Mutating a nanobody against NIF3

The target is NGG1p interacting factor NIF3 from Parabasalia, possibly a single domain of it.

Target sequence: MGEAYCFVTYVPVPQIEQVKEALCAAGAGRIGNYDCCMWQTLGTGQFRPLEGSNPFIGKQNIVEHVEEIKLEMVVTRDKIQDVVAALKKSHPYETPAYQYWLCHIK

Starting nanobody, numbered sequentially like the target: EVQLVESGGGQVETGGSLRLSCQASGSTSRLNVMAWFRQRPGKEREFVATIKLRDGSTTYGSSVKGRFTISRDNAKSTVYLQMNSLKPEDTAVYYCYAFSPGYESWGQGTQVTVSS

The predicted pose of the binder on its target:
Amino acid sequence: MGEAYCFVTYVPVPQIEQVKEALCAAGAGRIGNYDCCMWQTLGTGQFRPLEGSNPFIGKQNIVEHVEEIKLEMVVTRDKIQDVVAALKKSHPYETPAYQYWLCHIK
Amino acid sequence: EVQLVESGGGQVETGGSLRLSCQASGSTSRLNVMAWFRQRPGKEREFVATIKLRDGSTTYGSSVKGRFTISRDNAKSTVYLQMNSLKPEDTAVYYCYAFSPGYESWGQGTQVTVSS
Repeated sequence: MGEAYCFVTYVPVPQIEQVKEALCAAGAGRIGNYDCCMWQTLGTGQFRPLEGSNPFIGKQNIVEHVEEIKLEMVVTRDKIQDVVAALKKSHPYETPAYQYWLCHIK
Repeated sequence: EVQLVESGGGQVETGGSLRLSCQASGSTSRLNVMAWFRQRPGKEREFVATIKLRDGSTTYGSSVKGRFTISRDNAKSTVYLQMNSLKPEDTAVYYCYAFSPGYESWGQGTQVTVSS
């Protein structure tokens, strides 16, 4: 059965290429005889800083919007920990947002 | 706000070395990342190197890995780019970049010219 993780993260635009390169080097996006297989979508993220936050931009309790790229790829089970480590090293956030879930791939 | 001032650019022969400096001033204690980007003639601005200010971890673009080294001096709020084994294709305007979530700042750029 072809099972792997669908992996998603969100990256500020100027840093997207460094993150993609790091994830590829860790084994993300390998499908058969192709590697670095990824999809990206430019979009708008949003957040509202709450009490106890220390935002560089934005004010507490006001929703802010930021331009970022949603980056998606497949990661095999044996590479998931390496890919997460590579994300944390290359991503500009101290605590980057990412999600992955098991899926069937062909 | 953070102000970034690059220095150290200039002309150098192929195979030579240069060291760029970027001094940050202002509200620098909350910065997550400092980085170098470059814009080669007729090309889009591209990533060169980053350093995370909290733990010092670094990332390099594939075209410069092994030849360029990013480093920092937190006491001087300064980031350096040591460029060794320079090639004509490294000719570009080099920009310092600072980032925290929701904030970014760019320097004015410094010209590096590598002659053959």

All structures and effects here are computed predictions of the binding interface, not measurements.

1. The starting nanobody is the first template. Its Arg54 (CDR2) forms a salt bridge with target Glu94, and its Glu104 (CDR3) grazes target Pro14. If it acquires R54S/E104S, which way does binding move? Result: Probably nowhere; the prediction stays flat and the template stands. Ser54 hydrogen-bonds to Glu94, Ser104 makes no lasting contact, and binder Lys52 gains a bond to the target's Tyr93 backbone. The salt bridge appears replaceable.

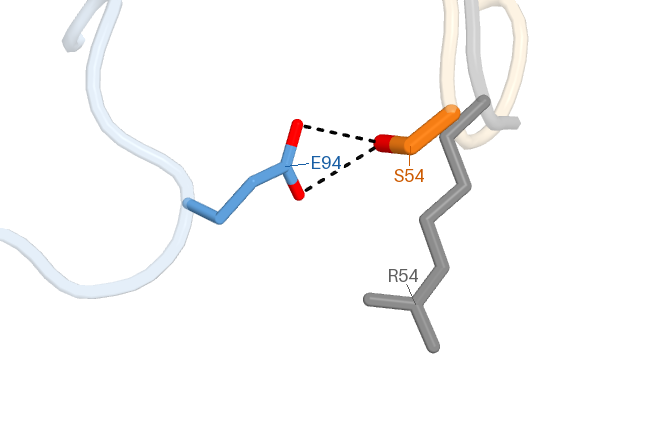
R54S beside target Glu94, with the old side chain gray, the new one orange and target residues blue. Dashes in these pictures mark polar contacts in a single prediction; the text follows the consensus of the predictions, so the two can differ.

2. Binder Val33 (CDR1) rests against target Pro92. Is the V33Q variant predicted to bind more tightly than the template? Result: No, much more weakly. No reliable pose emerges, perhaps because a longer, polar side chain fits poorly against the proline ring.

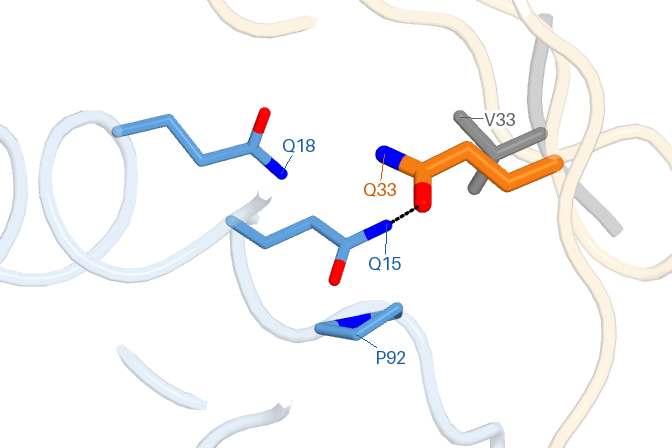
V33Q with target Gln15, Gln18 and Pro92.

3. Binder Ser57 (CDR2) brushes target Lys89, and Glu104 brushes target Pro14. What does S57W/E104F do to binding? Result: Predicted binding is about the same, so neither mutation is kept. Trp57 lies against target Lys89 and Ser90, while Phe104 finds no steady partner. The added contact brings no evident benefit.

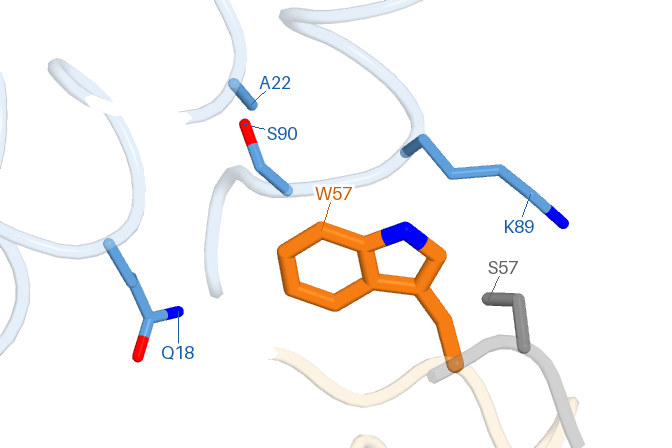
S57W with target Gln18, Ala22, Lys89 and Ser90.

4. Binder Ser27 (CDR1) skims target Phe56, and Phe99 (CDR3) sits against target Pro12, Pro92 and Tyr93. Which way would S27G/F99M move binding? Result: Upward, by prediction, and this becomes the template. Met99 keeps the same partners, Gly27 has none, and binder Tyr97 loses target Gln15. Flexible methionine may settle better among the rings, but the contacts do not explain the gain.

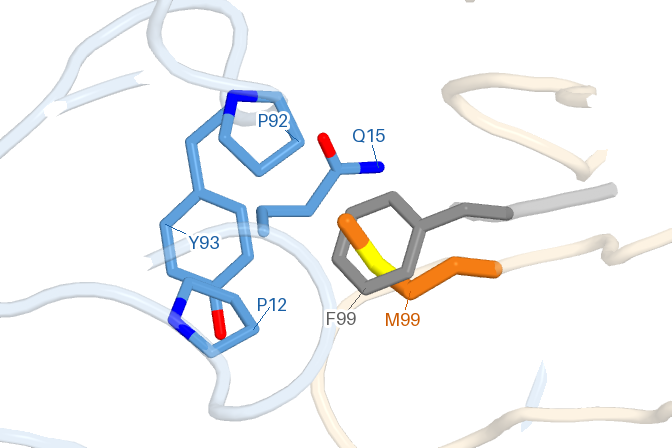
F99M with target Pro12, Gln15, Pro92 and Tyr93.

5. Binder Asn32 (CDR1) lightly touches target residues Pro92 to Glu94, and Lys52 (CDR2) hydrogen-bonds to the backbone of target Lys88 and His91. Does N32S/K52R bind more tightly than the template? Result: No; the prediction is far worse, with no dependable pose. Arginine keeps the charge, but its broad tip may not fit where lysine's compact amine meets the backbone carbonyls.

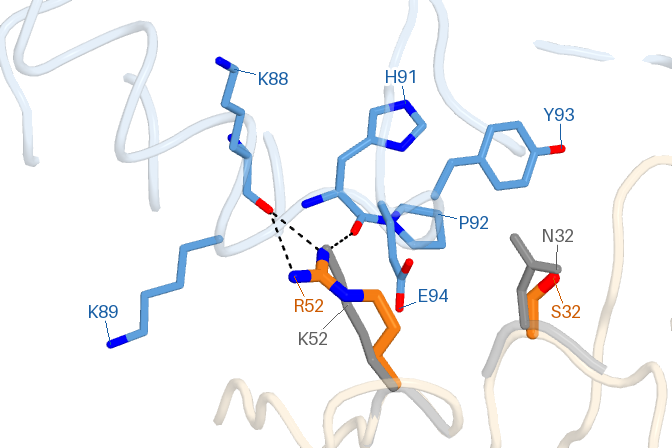
K52R and N32S with target Lys88, Lys89 and His91 through Glu94.

6. Binder Thr59 (CDR2) just reaches target Gln18, Lys89 and Ser90, while Asn32 borders target Pro92. What does N32S/T59N do to binding? Result: It impairs predicted binding. Asn59 gains a hydrogen bond to Gln18 and Ser32 grazes only Pro92; either mutation could be responsible. The pose survives N32S here, which casts suspicion on K52R in round 5.

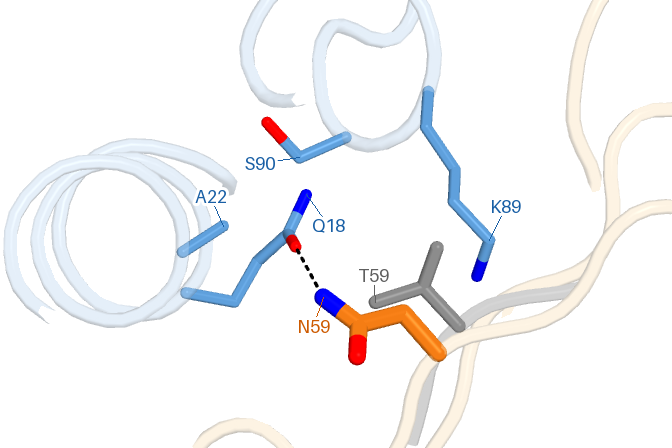
T59N with target Gln18, Ala22, Lys89 and Ser90.

7. Binder Arg30 (CDR1) bonds to the target's Pro55 backbone and leans on its Phe56. Gly102 (CDR3) lies close to target Phe47, Ile57 and Val66. Where would R30E/G102L take binding? Result: Sharply downward, most likely, as the model cannot place the variant with confidence. Leucine may crowd a spot suited to glycine, or the charge reversal may hurt.

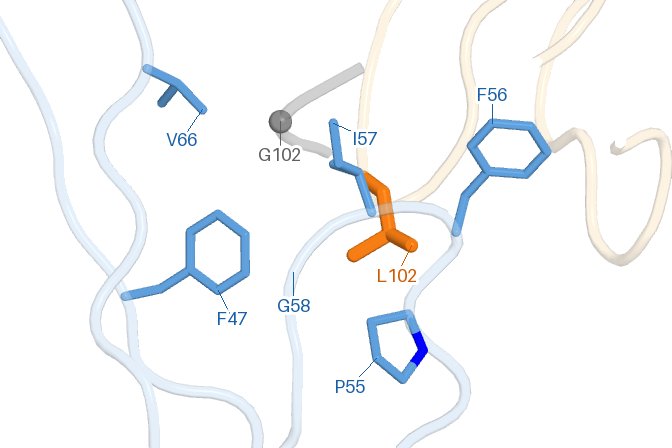
G102L, laid onto the template's pose, with target Phe47, Pro55 through Gly58, and Val66.

8. Binder Tyr103 (CDR3) lies against target Phe56 and Ile57. Does Y103T tighten binding? Result: No; predicted binding is much weaker and the pose becomes uncertain. Threonine is probably too short to replace an aromatic ring on this hydrophobic loop.

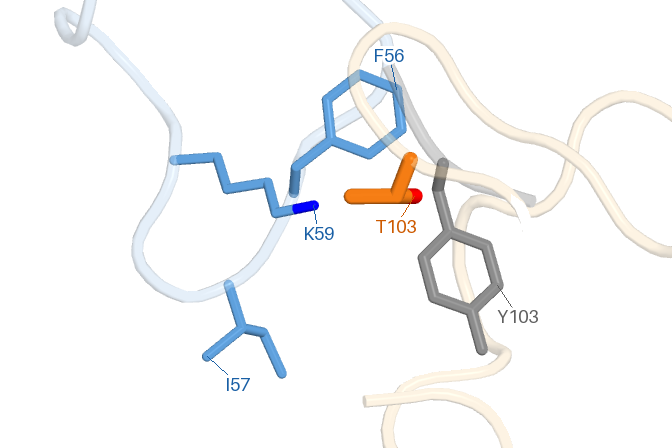
Y103T with target Phe56, Ile57 and Lys59.

9. Binder Leu31 (CDR1) also contacts target Phe56. What does L31P do to binding? Result: It severely impairs predicted binding, leaving no trustworthy pose. Proline likely sacrifices hydrophobic reach and may distort CDR1.

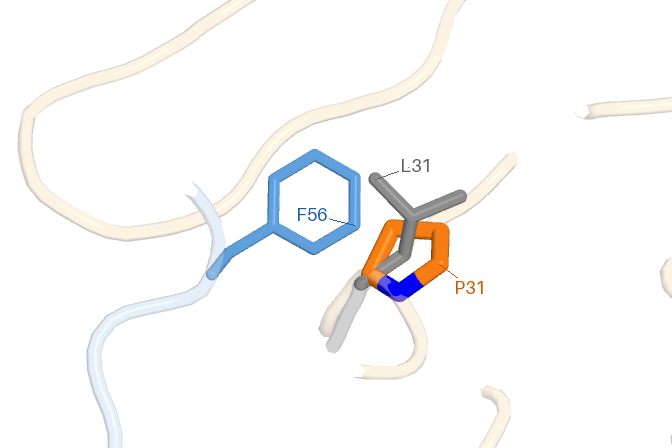
L31P beside target Phe56.

10. In CDR2, Thr50 grazes target Gln15 and Lys52 bonds to the target backbone. In CDR3, Pro101 contacts target Phe47 and Tyr93, and Tyr103 covers target Phe56 and Ile57. Which way would T50L/K52W/P101L/Y103K move binding? Result: Far downward, in the model, with no settled pose. Losing the lysine's amine or the tyrosine's ring could each suffice, but the causes cannot be separated.

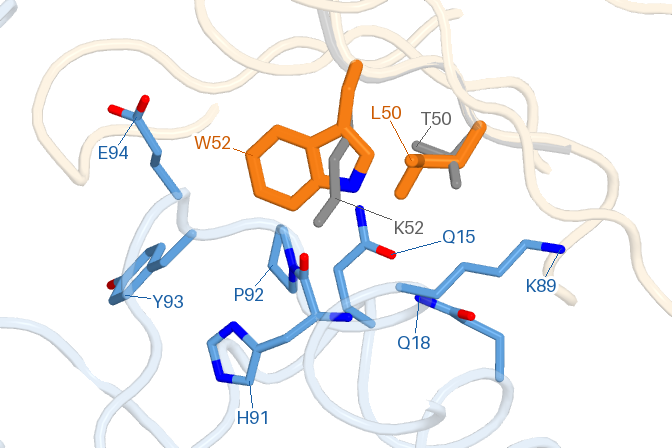
K52W and T50L, laid onto the template's pose, with target Gln15, Gln18, Lys89 and His91 through Glu94.

11. Binder Leu31 and Ser100 (CDR3) both touch target Phe56. Does L31H/S100Y bind more tightly than the template? Result: No; it is predicted to bind more weakly. Neither new ring holds a contact, and binder Arg30 also slips off Phe56. Adding rings near an aromatic residue apparently does not ensure packing.

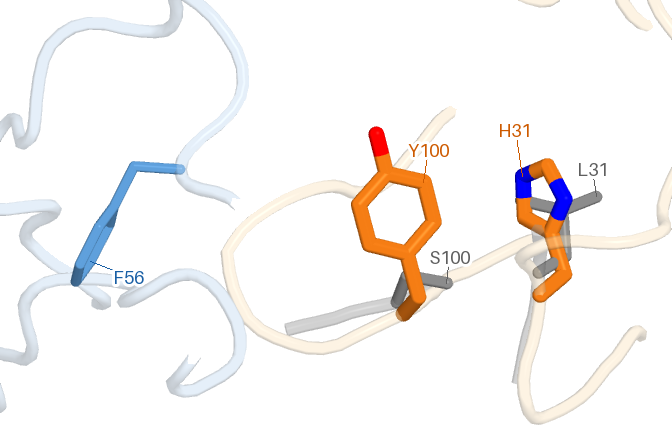
S100Y and L31H around target Phe56.

12. Binder Arg30 meets the target's Pro55 backbone and Phe56 ring. What does R30Y do to binding? Result: It leaves predicted binding essentially unchanged and is not kept. Tyr30 contacts target Phe56 and Ile57, while binder Tyr103 loses Ile57. Arginine's charge and hydrogen bond seem dispensable.

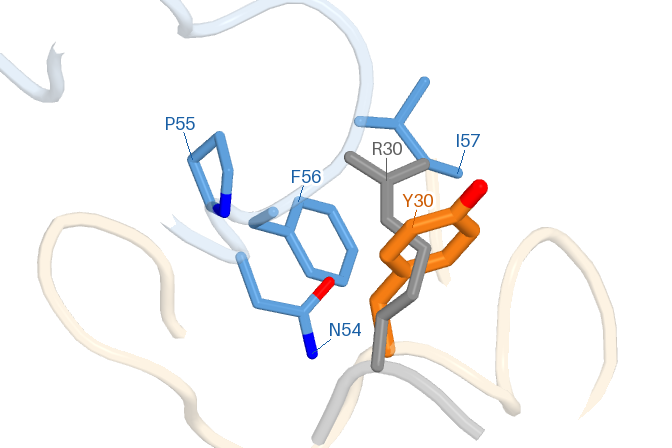
R30Y with target Asn54, Pro55, Phe56 and Ile57.

13. Binder Asp55 (CDR2) has no regular partner, and Thr59 skims target Gln18, Lys89 and Ser90. In CDR3, Tyr97 touches target Pro14, and Met99 touches target Pro12, Pro92 and Tyr93. Which way would D55T/T59Y/Y97F/M99Y move binding? Result: Upward, most likely, making this the new template. Tyr59 spreads across target Ala22, Lys89 and Ser90, Thr55 grazes target Glu94, Phe97 keeps Pro14, and Tyr99 keeps Pro12. Binder Lys52 adds a bond to the Tyr93 backbone. Broader packing at 59 and one less acid near Glu94 are both plausible contributors.

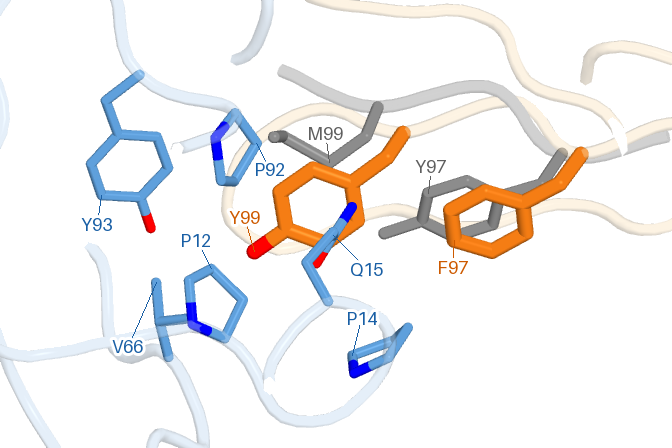
M99Y and Y97F with target Pro12, Pro14, Gln15, Val66, Pro92 and Tyr93.

14. Binder Tyr59 now covers target Ala22, Lys89 and Ser90. Does Y59S bind more tightly than the template? Result: No; predicted binding is far weaker. Ser59 only brushes target Gln18, and binder Pro101 loses target Phe47. This lone mutation suggests the template depends heavily on the ring spanning these helical residues.

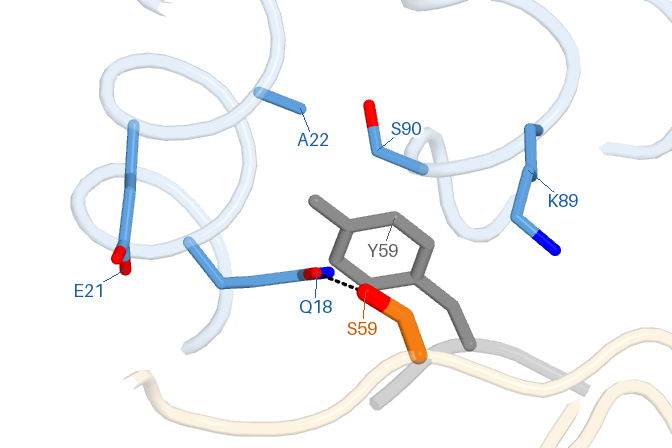
Y59S with target Gln18, Glu21, Ala22, Lys89 and Ser90.

15. Binder Thr50 makes only slight contact with target Gln18. What does T50H do to binding? Result: It enhances predicted binding and joins the template. His50 hydrogen-bonds to target Gln18 and the Lys89 backbone, and rests on Ser90. Its two ring nitrogens seem well spaced to bridge a gap that threonine cannot.

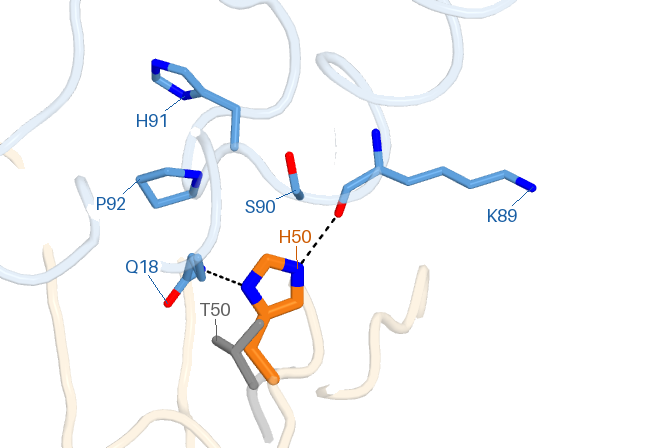
T50H with target Gln18 and Lys89 through Pro92.

16. In CDR1, Ser29 grazes target Asn54, Arg30 engages target Asn54 to Phe56, Leu31 touches target Phe56, and Val33 touches target Pro92. Where would S29N/R30S/L31I/V33G take binding? Result: Probably nowhere; the prediction is level and the template stays. Ile31 keeps Phe56, Ser30 hardly touches the loop, and Asn29 and Gly33 make no stable contact. Binder Tyr99 shifts onto Pro92, perhaps compensating. Tolerance of glycine suggests that round 2 reflects glutamine's poor fit more than valine's absence.

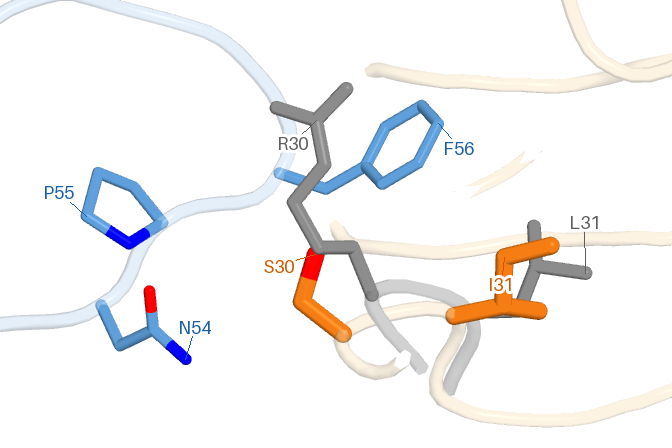
R30S and L31I with target Asn54, Pro55 and Phe56.

17. Binder Lys52 bonds to the backbone of target Lys88, His91 and Tyr93, while Tyr59 lies over target Ala22, Lys89 and Ser90. Does K52F/Y59V bind more tightly than the template? Result: No; the prediction is much worse, without a credible pose. Phenylalanine's side chain cannot donate those hydrogen bonds and valine lacks tyrosine's reach, so both may contribute.

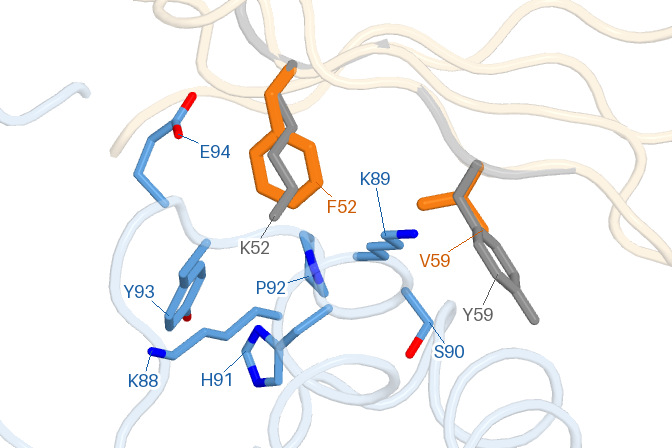
K52F and Y59V, laid onto the template's pose, with target Lys88 through Glu94.

18. Binder His50 links target Gln18 and Lys89, and Ser100 adjoins target Phe56. What does H50Y/S100Q do to binding? Result: It greatly impairs predicted binding, and the pose is left in doubt. Both replacements are larger and may crowd the interface, and tyrosine is unlikely to reproduce histidine's bridge.

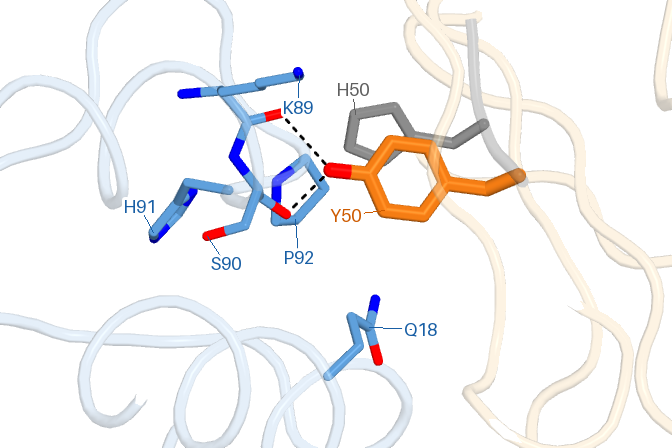
H50Y with target Gln18 and Lys89 through Pro92.

19. Binder His50 bonds to target Gln18 and Lys89, and Thr55 now bonds to target Glu94. Tyr59 covers target Ala22, Lys89 and Ser90, and Tyr99 touches target Pro12 and Tyr93. Which way would H50T/T55D/Y59T/Y99F move binding? Result: Downward, by prediction, so the template stands. Phe99 reaches more of the target, but Thr50 forms neither bond, Asp55 leaves Glu94, and Thr59 makes only glancing contact. The decline agrees with rounds 14 and 15, though no single mutation is isolated.

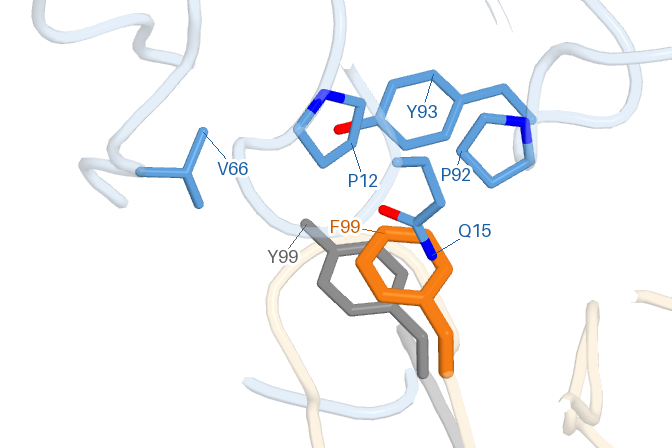
Y99F with target Pro12, Gln15, Val66, Pro92 and Tyr93.

The best design is the template from round 15, carrying S27G/T50H/D55T/T59Y/Y97F/F99Y. It is predicted to bind far better than the starting nanobody, with a confidently modelled interface.

Final sequence: EVQLVESGGGQVETGGSLRLSCQASGGTSRLNVMAWFRQRPGKEREFVAHIKLRTGSTYYGSSVKGRFTISRDNAKSTVYLQMNSLKPEDTAVYYCFAYSPGYESWGQGTQVTVSS

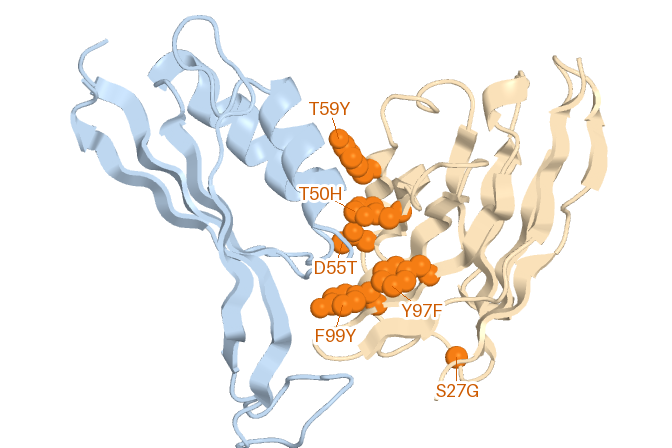
The final complex, with the target pale blue, the binder pale orange and side chains that differ from the start as orange spheres.

The predictions favor a CDR2 with histidine at 50 to bridge target Gln18 and Lys89, and tyrosine at 59 to cover target Ala22, Lys89 and Ser90. They also favor lysine at 52 against the target backbone from Lys88 to Tyr93: every variant replacing it fails to dock reliably, although each carries other mutations too.

Around target Phe56, the predictions favor an aliphatic residue at binder position 31 and an aromatic one at 103. Binder position 99 accepts phenylalanine, methionine or tyrosine near target Pro12, Pro92 and Tyr93, while 97 offers a ring to target Pro14. Positions 30, 54, 57 and 104 appear more forgiving.

The changes to avoid are proline at binder position 31, glutamine at 33, and small side chains at 59 or 103. Enlarging binder Ser100 or Gly102 and placing an acid at 55 also look unfavorable, though that evidence comes only from combined mutations.